# Redesigning a minibinder against the bacterial protein TusD

The surface to be covered is part greasy, part charged. On TusD, the D subunit of the bacterial tRNA 2-thiouridine synthesizing protein, the binder lies across helices and a strand edge where phenylalanines sit among arginines. Such a surface asks for oily side chains in some places and acids in others.

Nothing here is measured: the structures are computed, and each change is judged by how favorably a structure prediction model rates the resulting interface.

Target, TusD: MMSKFIIQVNGPAYGSSASVNALRFTQASLRSGHDVVCVFFYQDGVYNSTDFNLPASDEYDVVMGWKQLAALHQVSLVNCVSAALRRGIVSQQEALENGLSHWNVQSSFIMGGLGELVTGIESADRLICF

Starting binder, 81 residues: GFIFDNRMPKKGKKLAKKFIEIAREAGADIVIILAKEEDGKLEAEIYLVIGDELFIFYGPEKDVEEAYEKFKNEVKKELNQ

Modelled complex:
Amino acid sequence: MMSKFIIQVNGPAYGSSASVNALRFTQASLRSGHDVVCVFFYQDGVYNSTDFNLPASDEYDVVMGWKQLAALHQVSLVNCVSAALRRGIVSQQEALENGLSHWNVQSSFIMGGLGELVTGIESADRLICF
Amino acid sequence: GFIFDNRMPKKGKKLAKKFIEIAREAGADIVIILAKEEDGKLEAEIYLVIGDELFIFYGPEKDVEEAYEKFKNEVKKELNQ
Repeated sequence: MMSKFIIQVNGPAYGSSASVNALRFTQASLRSGHDVVCVFFYQDGVYNSTDFNLPASDEYDVVMGWKQLAALHQVSLVNCVSAALRRGIVSQQEALENGLSHWNVQSSFIMGGLGELVTGIESADRLICF
Repeated sequence: GFIFDNRMPKKGKKLAKKFIEIAREAGADIVIILAKEEDGKLEAEIYLVIGDELFIFYGPEKDVEEAYEKFKNEVKKELNQ
């Protein structure tokens, strides 16, 4: 049976297993022939989107895993813009619009609103939250 | 890791414990179990990530229990190899 998922990631890149579990579920879903509408990073999940996650050498690089998944499967990685901005996770566009000369969201992630999550939930068969 | 819907009825939680035990023996890293009662009947969904593959069991309690027994037998064969 083919399923259509929307994946919501609420946990940060490190400090819990939330992000690595979400990544593994998403990879397995795509490999098994299921569809993924997008991966939506909400709450502390927005911390997955910056290259400033510097894991210890014995830690799995989950951020690289997300970037590779997006490239291989053409899956959108969407940050909730309000959750991101209030946590200091800022794209180039938002930084420049706010008079800042620095930003920390890497290019594989895009900024979006809760409206994208709602639309994705309505089109998907299941929402899976991590 | 395990993901439970804490609104799951007791019968669903009992089924979930059976799947978790066997899934662990099969090397599953992620087990997601959803169960709800509609019109007095238990409907369940079980998602297992084993290696890089996703296994899904859907349906009424009877169908999921039958899928559970098939899955358990397949896991036992794998463990005996």

In the starting model, binder Ile3, Ile30, Ile32, Tyr47, Val49 and Leu54 cover an oily patch that includes target Phe5, Phe25 and Phe130. Binder Asp29, Glu45 and Asp52 form salt bridges with target Arg24, Arg126 and Arg31. Each step below changes the current lead, which at first is this design.

## Step 1: p.Ile30Leu, p.Tyr47Ala, p.Gly51Lys and p.Asp52Glu

Problem: What happens when strand residues 30 and 47 and loop residues 51 and 52 of the binder all change together?

Solution: The variant scores far below the current lead, which stays. Before, Ile30 touches target Asn21, Tyr47 covers Phe5 and Phe25, and Asp52 pairs with Arg31. Afterwards the model cannot place the binder with confidence, so there are no new contacts to compare. Losing the large aromatic ring at 47 may contribute, but the four changes cannot be separated.

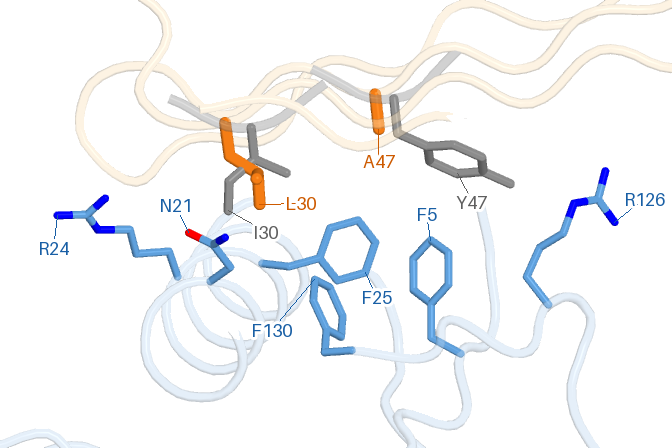
Close-up of p.Ile30Leu and p.Tyr47Ala, with the old side chains gray, the new ones orange, and target residues, including Phe5, Asn21 and Phe25, blue. The close-ups each come from a single predicted structure, whose polar contacts are dashed; a bond that most other predictions lack is treated as absent in the text.

## Step 2: p.Asp5Gln

Problem: Loop residue 5 of the binder is an acid. Does a neutral amide of similar shape suit the place better or worse?

Solution: Computed binding goes up, and p.Asp5Gln is carried forward. Asp5 has no steady partner on the target, while Gln5 just reaches Cys129. The likely reason is that an uncharged polar side chain sits more easily here than an unpaired acid.

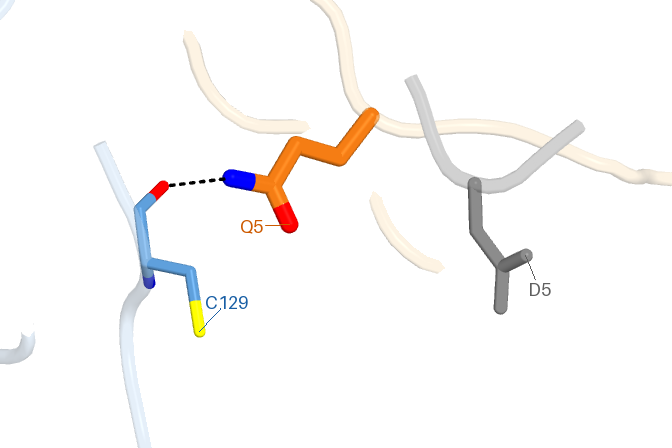
Close-up of p.Asp5Gln beside target Cys129.

## Step 3: p.Ile30Asn and p.Tyr58Trp

Problem: How does the current lead respond to a polar residue at strand position 30 and a bigger aromatic at strand position 58?

Solution: It falls far behind, and neither change is kept. Ile30 rests against target Asn21 and Phe25; Asn30 keeps only Asn21. Nearby, binder Asp29 loses both its contact and its salt bridge with Arg24. Trp58 still meets Met1, as Tyr58 does. The probable weak point is a polar side chain facing Phe25, though the pair is tested only together.

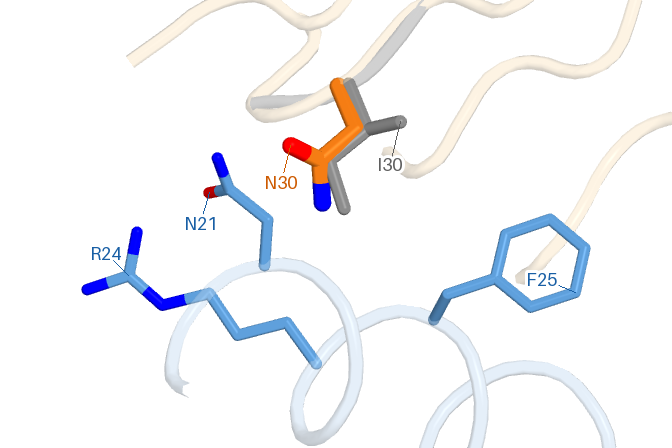
Close-up of p.Ile30Asn with target Asn21, Arg24 and Phe25.

## Step 4: p.Ile32Val and p.Glu45Asp

Problem: Both changes shorten a strand residue while keeping its character, oily at 32 and acidic at 45. Is the trimming tolerated?

Solution: The variant scores above the current lead and replaces it, with both changes carried forward. Val32 touches target Phe25, Ile128 and Phe130, where Ile32 touches Phe25 alone. Asp45 keeps the salt bridge to Arg126. Gln5, itself unchanged, now packs against Ile128 and Cys129. A closer fit of the smaller side chains would explain this, but the share of each is unknown.

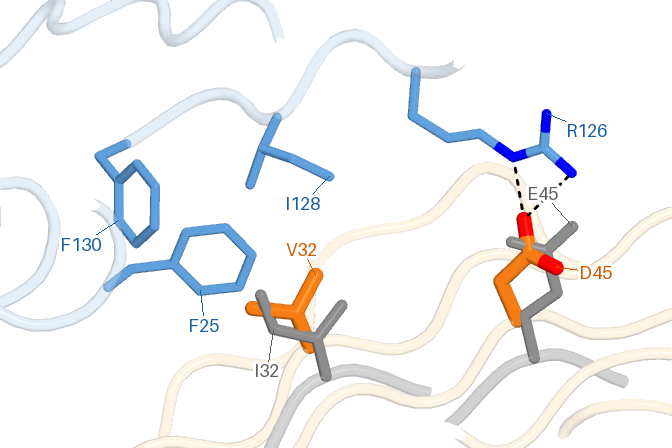
Close-up of p.Ile32Val and p.Glu45Asp with target Phe25, Arg126, Ile128 and Phe130.

## Step 5: p.Tyr58Glu

Problem: Target Arg126 lies near strand residue 58. Does an acid serve better there than the tyrosine?

Solution: No; computed binding goes down and Tyr58 stays. The tyrosine lies against target Met1, whereas Glu58 only grazes Met1 and Arg126, and Gln5 loses Ile128. Presumably a charged side chain is a poor substitute for an aromatic ring beside methionine.

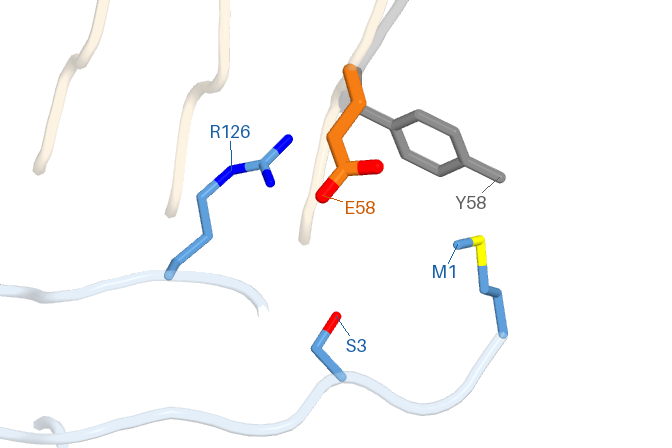
Close-up of p.Tyr58Glu with target Met1, Ser3 and Arg126.

## Step 6: p.Ile3Val

Problem: Does removing one carbon from strand residue 3 matter?

Solution: Hardly: the variant scores level with the current lead, which is retained. Ile3 touches target Asn21 and Phe130, and Val3 holds neither steadily. The contacts alone would suggest a loss, so they do not explain the tie.

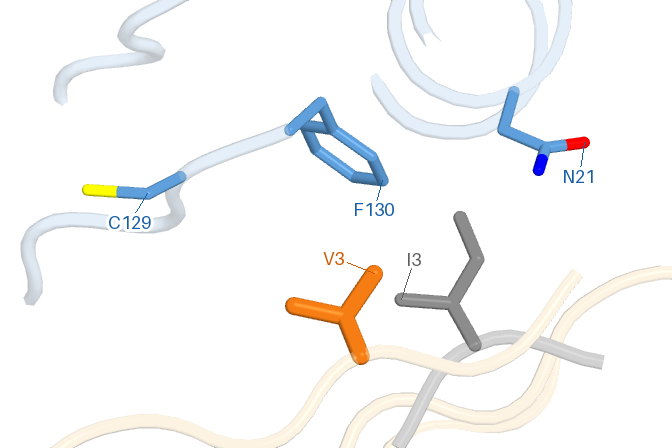
Close-up of p.Ile3Val with target Asn21, Cys129 and Phe130.

## Step 7: p.Gln5Asp and p.Ile56Thr

Problem: What if the acid returns at loop position 5 while strand residue 56 becomes smaller and more polar?

Solution: The result scores below the current lead, and both changes are dropped. Gln5 packs on target Ile128 and Cys129, and its side chain hydrogen-bonds to the backbone of Cys129; Asp5 has no steady contact. Ile56 covers His34, which Thr56 only brushes. Asp45 gains packing on Arg126, without rescuing the score. Both losses are plausible causes, and step 2 also speaks against the acid at 5.

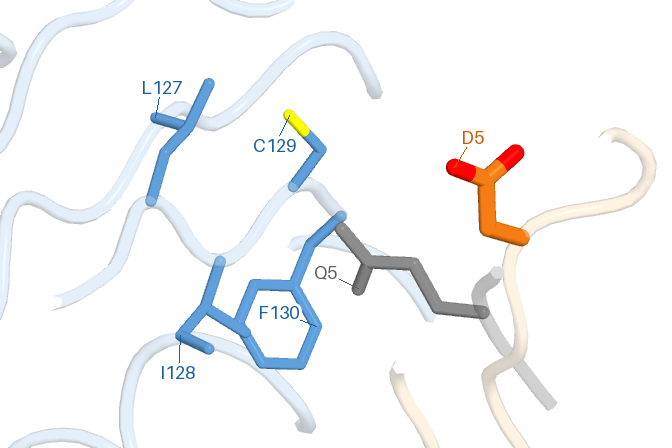
Close-up of p.Gln5Asp with target Leu127, Ile128, Cys129 and Phe130.

## Step 8: p.Gln5Ser, p.Asp45Phe and p.Asp52His

Problem: Can a short polar residue at 5, an aromatic at 45 and a histidine at 52 replace what is there?

Solution: Not in this combination, which scores below the current lead and is set aside. Ser5 loses all of Gln5's contacts, probably because it is too short. Phe45 stacks on target Arg126 but gives up the salt bridge. His52 still packs on Arg31 and adds a hydrogen bond to it through the binder's backbone. Ile3 also loses Phe130. The blame cannot be divided.

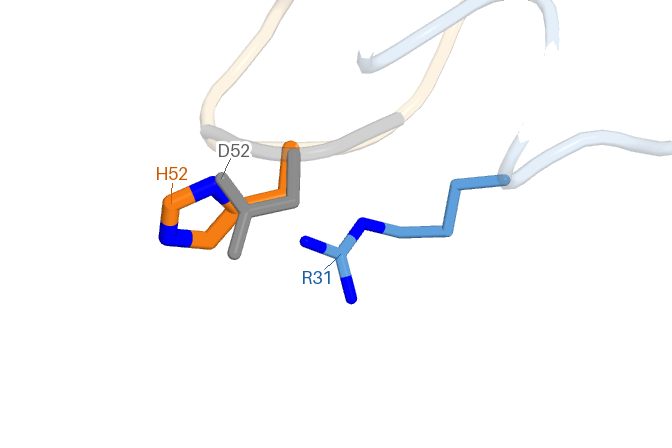
Close-up of p.Asp52His beside target Arg31.

## Step 9: p.Gly1Met

Problem: Residue 1 of the binder touches nothing on the target. Is it therefore free to change?

Solution: Apparently not: this single change scores far below the current lead, and Gly1 remains. Met1 of the binder makes no target contact either. Its neighbors shift, however: Phe2 takes up target Asn21 and Phe130, Ile3 loses Phe130, and Gln5 loses Ile128 and its hydrogen bond to Cys129. Perhaps the bulkier first residue disturbs the strand, but the contacts do not prove it.

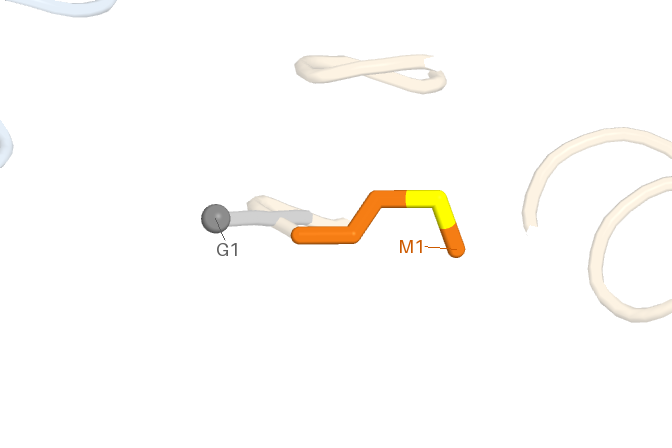
Close-up of p.Gly1Met, with no target residue near enough to be drawn.

## Step 10: p.Asp29Glu, p.Glu43Val and p.Tyr58Glu

Problem: Does an acid at 58 fare differently when strand residues 29 and 43 change with it?

Solution: The trio still scores below the current lead and goes no further. Glu29 keeps the salt bridge to target Arg24 but not the packing, and residue 43 has no steady contact before or after. Glu58 now does pair with Arg126, yet Tyr58's contact with Met1 is gone. Phe4 gains Cys129 and Phe130, while Ile3 loses Phe130 and Gln5 its contact with Ile128 and its hydrogen bond. As in step 5, a charge at 58 seems a poor trade for the ring, though here it has company.

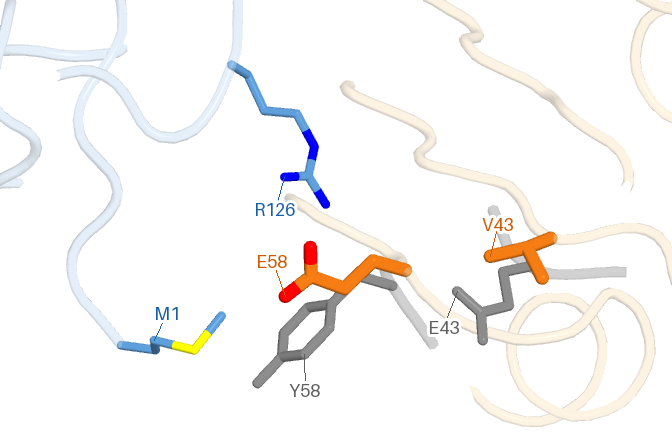
Close-up of p.Tyr58Glu and p.Glu43Val with target Met1 and Arg126.

## Step 11: p.Ile3Val, p.Ile30Leu, p.Leu34Gln and p.Pro60Glu

Problem: Two oily residues are reshaped, at 3 and 30, and two strand positions, 34 and 60, turn polar. Where does that leave the interface?

Solution: Computed binding goes up, and all four changes enter the current lead. Leu30 touches target Phe25 as well as Asn21, and Val3 keeps Phe130. Gln34 exchanges Leu34's packing on Arg126 for a side-chain hydrogen bond to the backbone of Leu127. Residue 60 touches nothing either way. The gain comes even though Asp29 loses Arg24 and Gln5 loses Ile128. Leu30's wider oily contact and Gln34's new bond are likely helpers, but unproven singly.

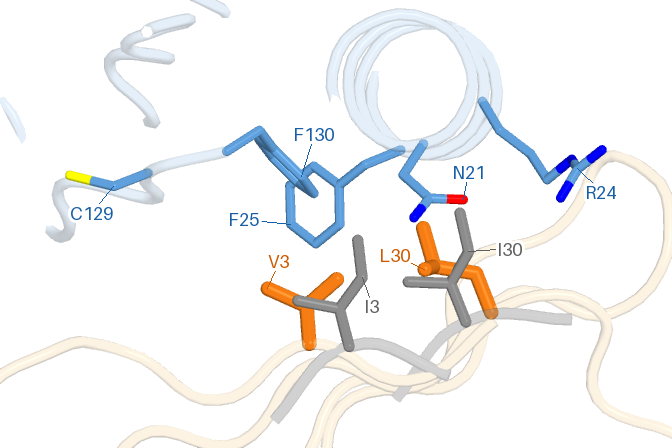
Close-up of p.Ile30Leu and p.Ile3Val with target Asn21, Arg24, Phe25, Cys129 and Phe130.

## Step 12: p.Val32Glu, p.Gln34Leu and p.Tyr47Asp

Problem: With target Arg126 close by, do more acids, at strand positions 32 and 47, strengthen the site while 34 reverts to leucine?

Solution: The variant scores far below the current lead, which is unchanged. Glu32 and Asp47 do each form a salt bridge with Arg126, but Asp45 loses its own. Val32's contact with Phe130 disappears, as do Tyr47's with Phe5 and Ile128, and Leu34 has no steady partner. Charges placed among oily residues probably cost more than the new pairs return.

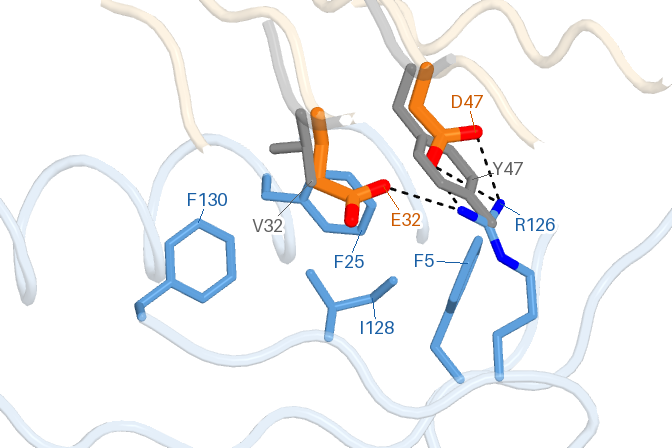
Close-up of p.Tyr47Asp and p.Val32Glu with target Phe5, Phe25, Arg126, Ile128 and Phe130.

## Step 13: p.Phe2Tyr, p.Asn6Pro and p.Lys76Leu

Problem: None of these three residues, in strand 1, a loop and helix 2, steadily touches the target. Can changing them matter?

Solution: It can: the variant scores above the current lead and takes its place, all three changes included. Pro6 now packs on target Cys129, and Gln5 regains Ile128. Tyr2 and Leu76 still touch nothing. Proline's oily, rigid ring may suit this spot, but the other two changes could also contribute.

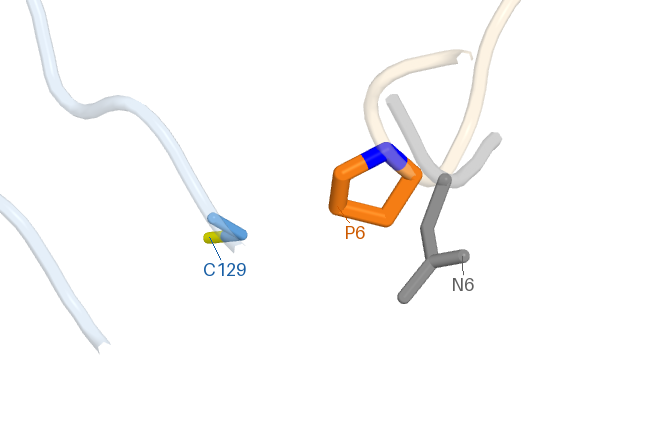
Close-up of p.Asn6Pro beside target Cys129.

## Step 14: p.Val31Leu, p.Ile56Val and p.Glu61Asp

Problem: Three strand residues change size but not character. Is the current lead sensitive to that?

Solution: Yes, it scores higher than this variant and is kept. Val56 only skims target His34, which Ile56 covers. Positions 31 and 61 have no steady contact in either version. Elsewhere Tyr58 gains Ser3 and Arg126, and Asp45 packs on Arg126, but Gln5 loses its contact and hydrogen bond, and Pro6 loses Cys129. The shorter side chain at 56 may be part of the cause.

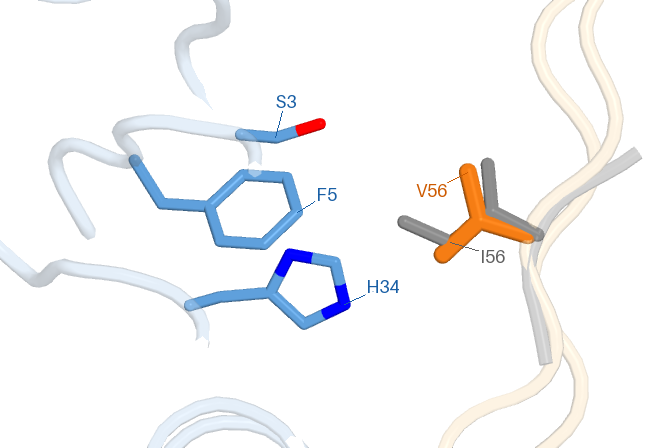
Close-up of p.Ile56Val with target Ser3, Phe5 and His34.

## Step 15: p.Pro6Gly, p.Glu21Lys, p.Asp52Gly and p.Ile56Val

Problem: What remains if loop residues 6 and 52 lose their side chains, while helix residue 21 and strand residue 56 also change?

Solution: Computed binding drops a long way, and the current lead holds. Gly6 no longer meets target Cys129, Gly52 loses the salt bridge to Arg31, and Val56 only grazes His34. Val49 also loses Phe25. Tyr58 gains Met1 and Ser3, which does not compensate. Glycine has no side chain to pair with an arginine, a likely part of the fall.

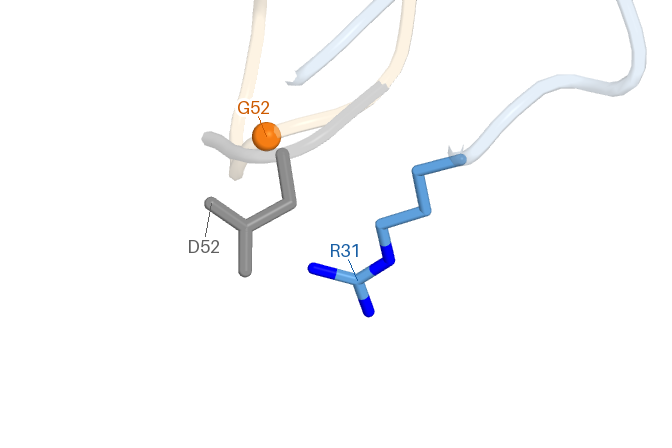
Close-up of p.Asp52Gly beside target Arg31.

## Step 16: p.Asp29Glu, p.Leu30Glu, p.Glu53Asp and p.Leu54Tyr

Problem: How does the interface take an acid at 30 and an aromatic at 54, with one acid swapped for another at 29 and 53?

Solution: Very badly: the variant scores far below the current lead and loses its confident placement. In the lead, Leu30 lies on target Asn21 and Phe25, while Leu54 covers Phe5, Phe25, Ala28 and Ser29 and bonds to Ser32 through its backbone. A charge at 30 and extra bulk at 54 both look unsuitable, though they arrive together.

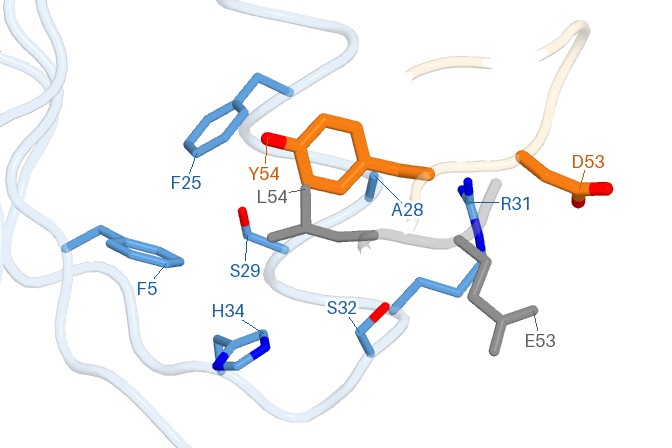
Close-up of p.Leu54Tyr and p.Glu53Asp with target residues including Phe5, Phe25, Ala28 and Ser32.

## Step 17: p.Asp52Glu

Problem: Does the length of the acid at loop position 52 matter?

Solution: Barely, if at all: the two versions score about the same, and Asp52 stays. Either acid packs on target Arg31 and forms the salt bridge, so the charge seems to count for more than the length.

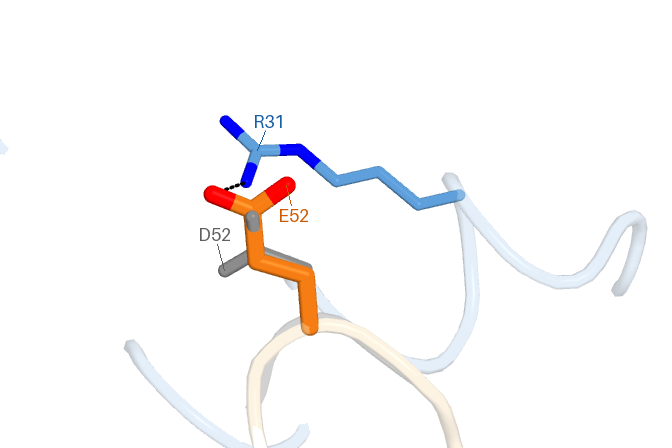
Close-up of p.Asp52Glu beside target Arg31.

## Step 18: p.Pro6Leu, p.Gln34Trp, p.Glu53Thr and p.Ile56Ser

Problem: Can larger oily residues at 6 and 34 offset smaller, polar ones at 53 and 56?

Solution: They do not; the variant scores far below the current lead, which remains. Leu6 misses target Cys129, and Trp34 packs on Arg126 but gives up the hydrogen bond to Leu127. Ser56 merely brushes His34, and Tyr47 loses Ile128. Residue 53 is marginal throughout. New bonds from Gln5 to Leu127 and from Glu43 to Arg126 do not make up the difference. Several poorer fits probably add up.

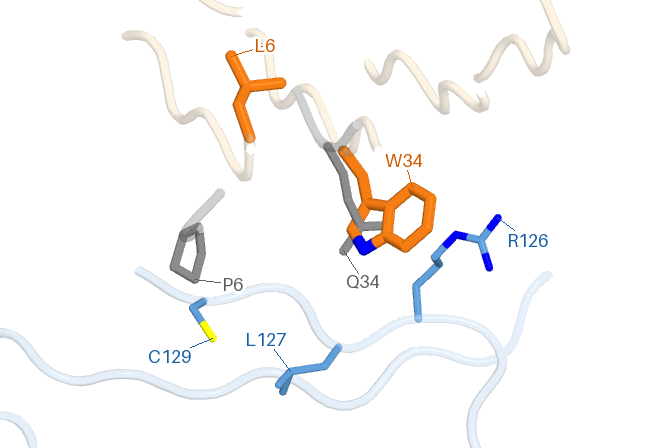
Close-up of p.Gln34Trp and p.Pro6Leu with target Arg126, Leu127 and Cys129.

## The best design

The lead from step 13 is the overall best, and it scores far above the starting design.

Final binder: GYVFQPRMPKKGKKLAKKFIEIAREAGADLVVIQAKEEDGKLEADIYLVIGDELFIFYGEEKDVEEAYEKFKNEVLKELNQ

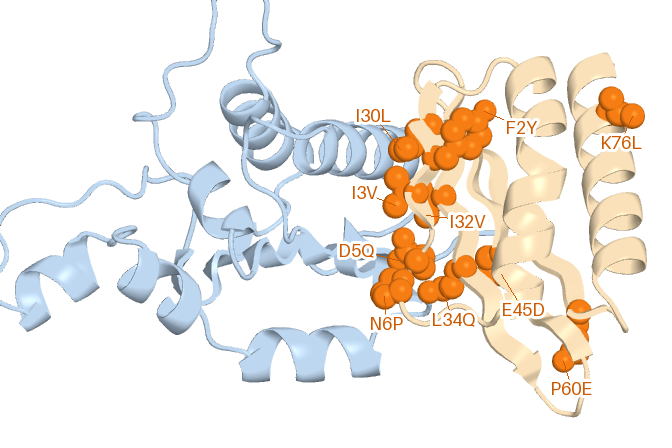
The whole final complex, with the target pale blue, the binder pale orange, and the side chains that differ from the start shown as orange spheres.

## What this target wants from a binder

The predictions favor an oily core facing target Phe5, Phe25 and Phe130. Leucine at 30, valine at 32, tyrosine at 47 and leucine at 54 fill it in the best design, with Val49, never varied, beside them. Polar or charged replacements at 30, 32 and 47 appear only in variants that fall far behind, always alongside other changes. Position 3 accepts isoleucine or valine.

Around that core, acids should meet arginines. At 52, aspartate and glutamate serve Arg31 equally well; at 45, either acid pairs with Arg126. More acid is not better, since extra salt bridges to Arg126 from 32, 47 or 58 accompany lower scores.

At the strand edge, glutamine at 5 is the best supported choice, because its arrival is tested alone. Glutamine at 34 and proline at 6 look favorable, and so does isoleucine at 56 against His34, but the evidence for all three comes from combined changes. Finally, a residue that touches nothing is not automatically free to change: a methionine at position 1 is enough to undo much of the computed gain.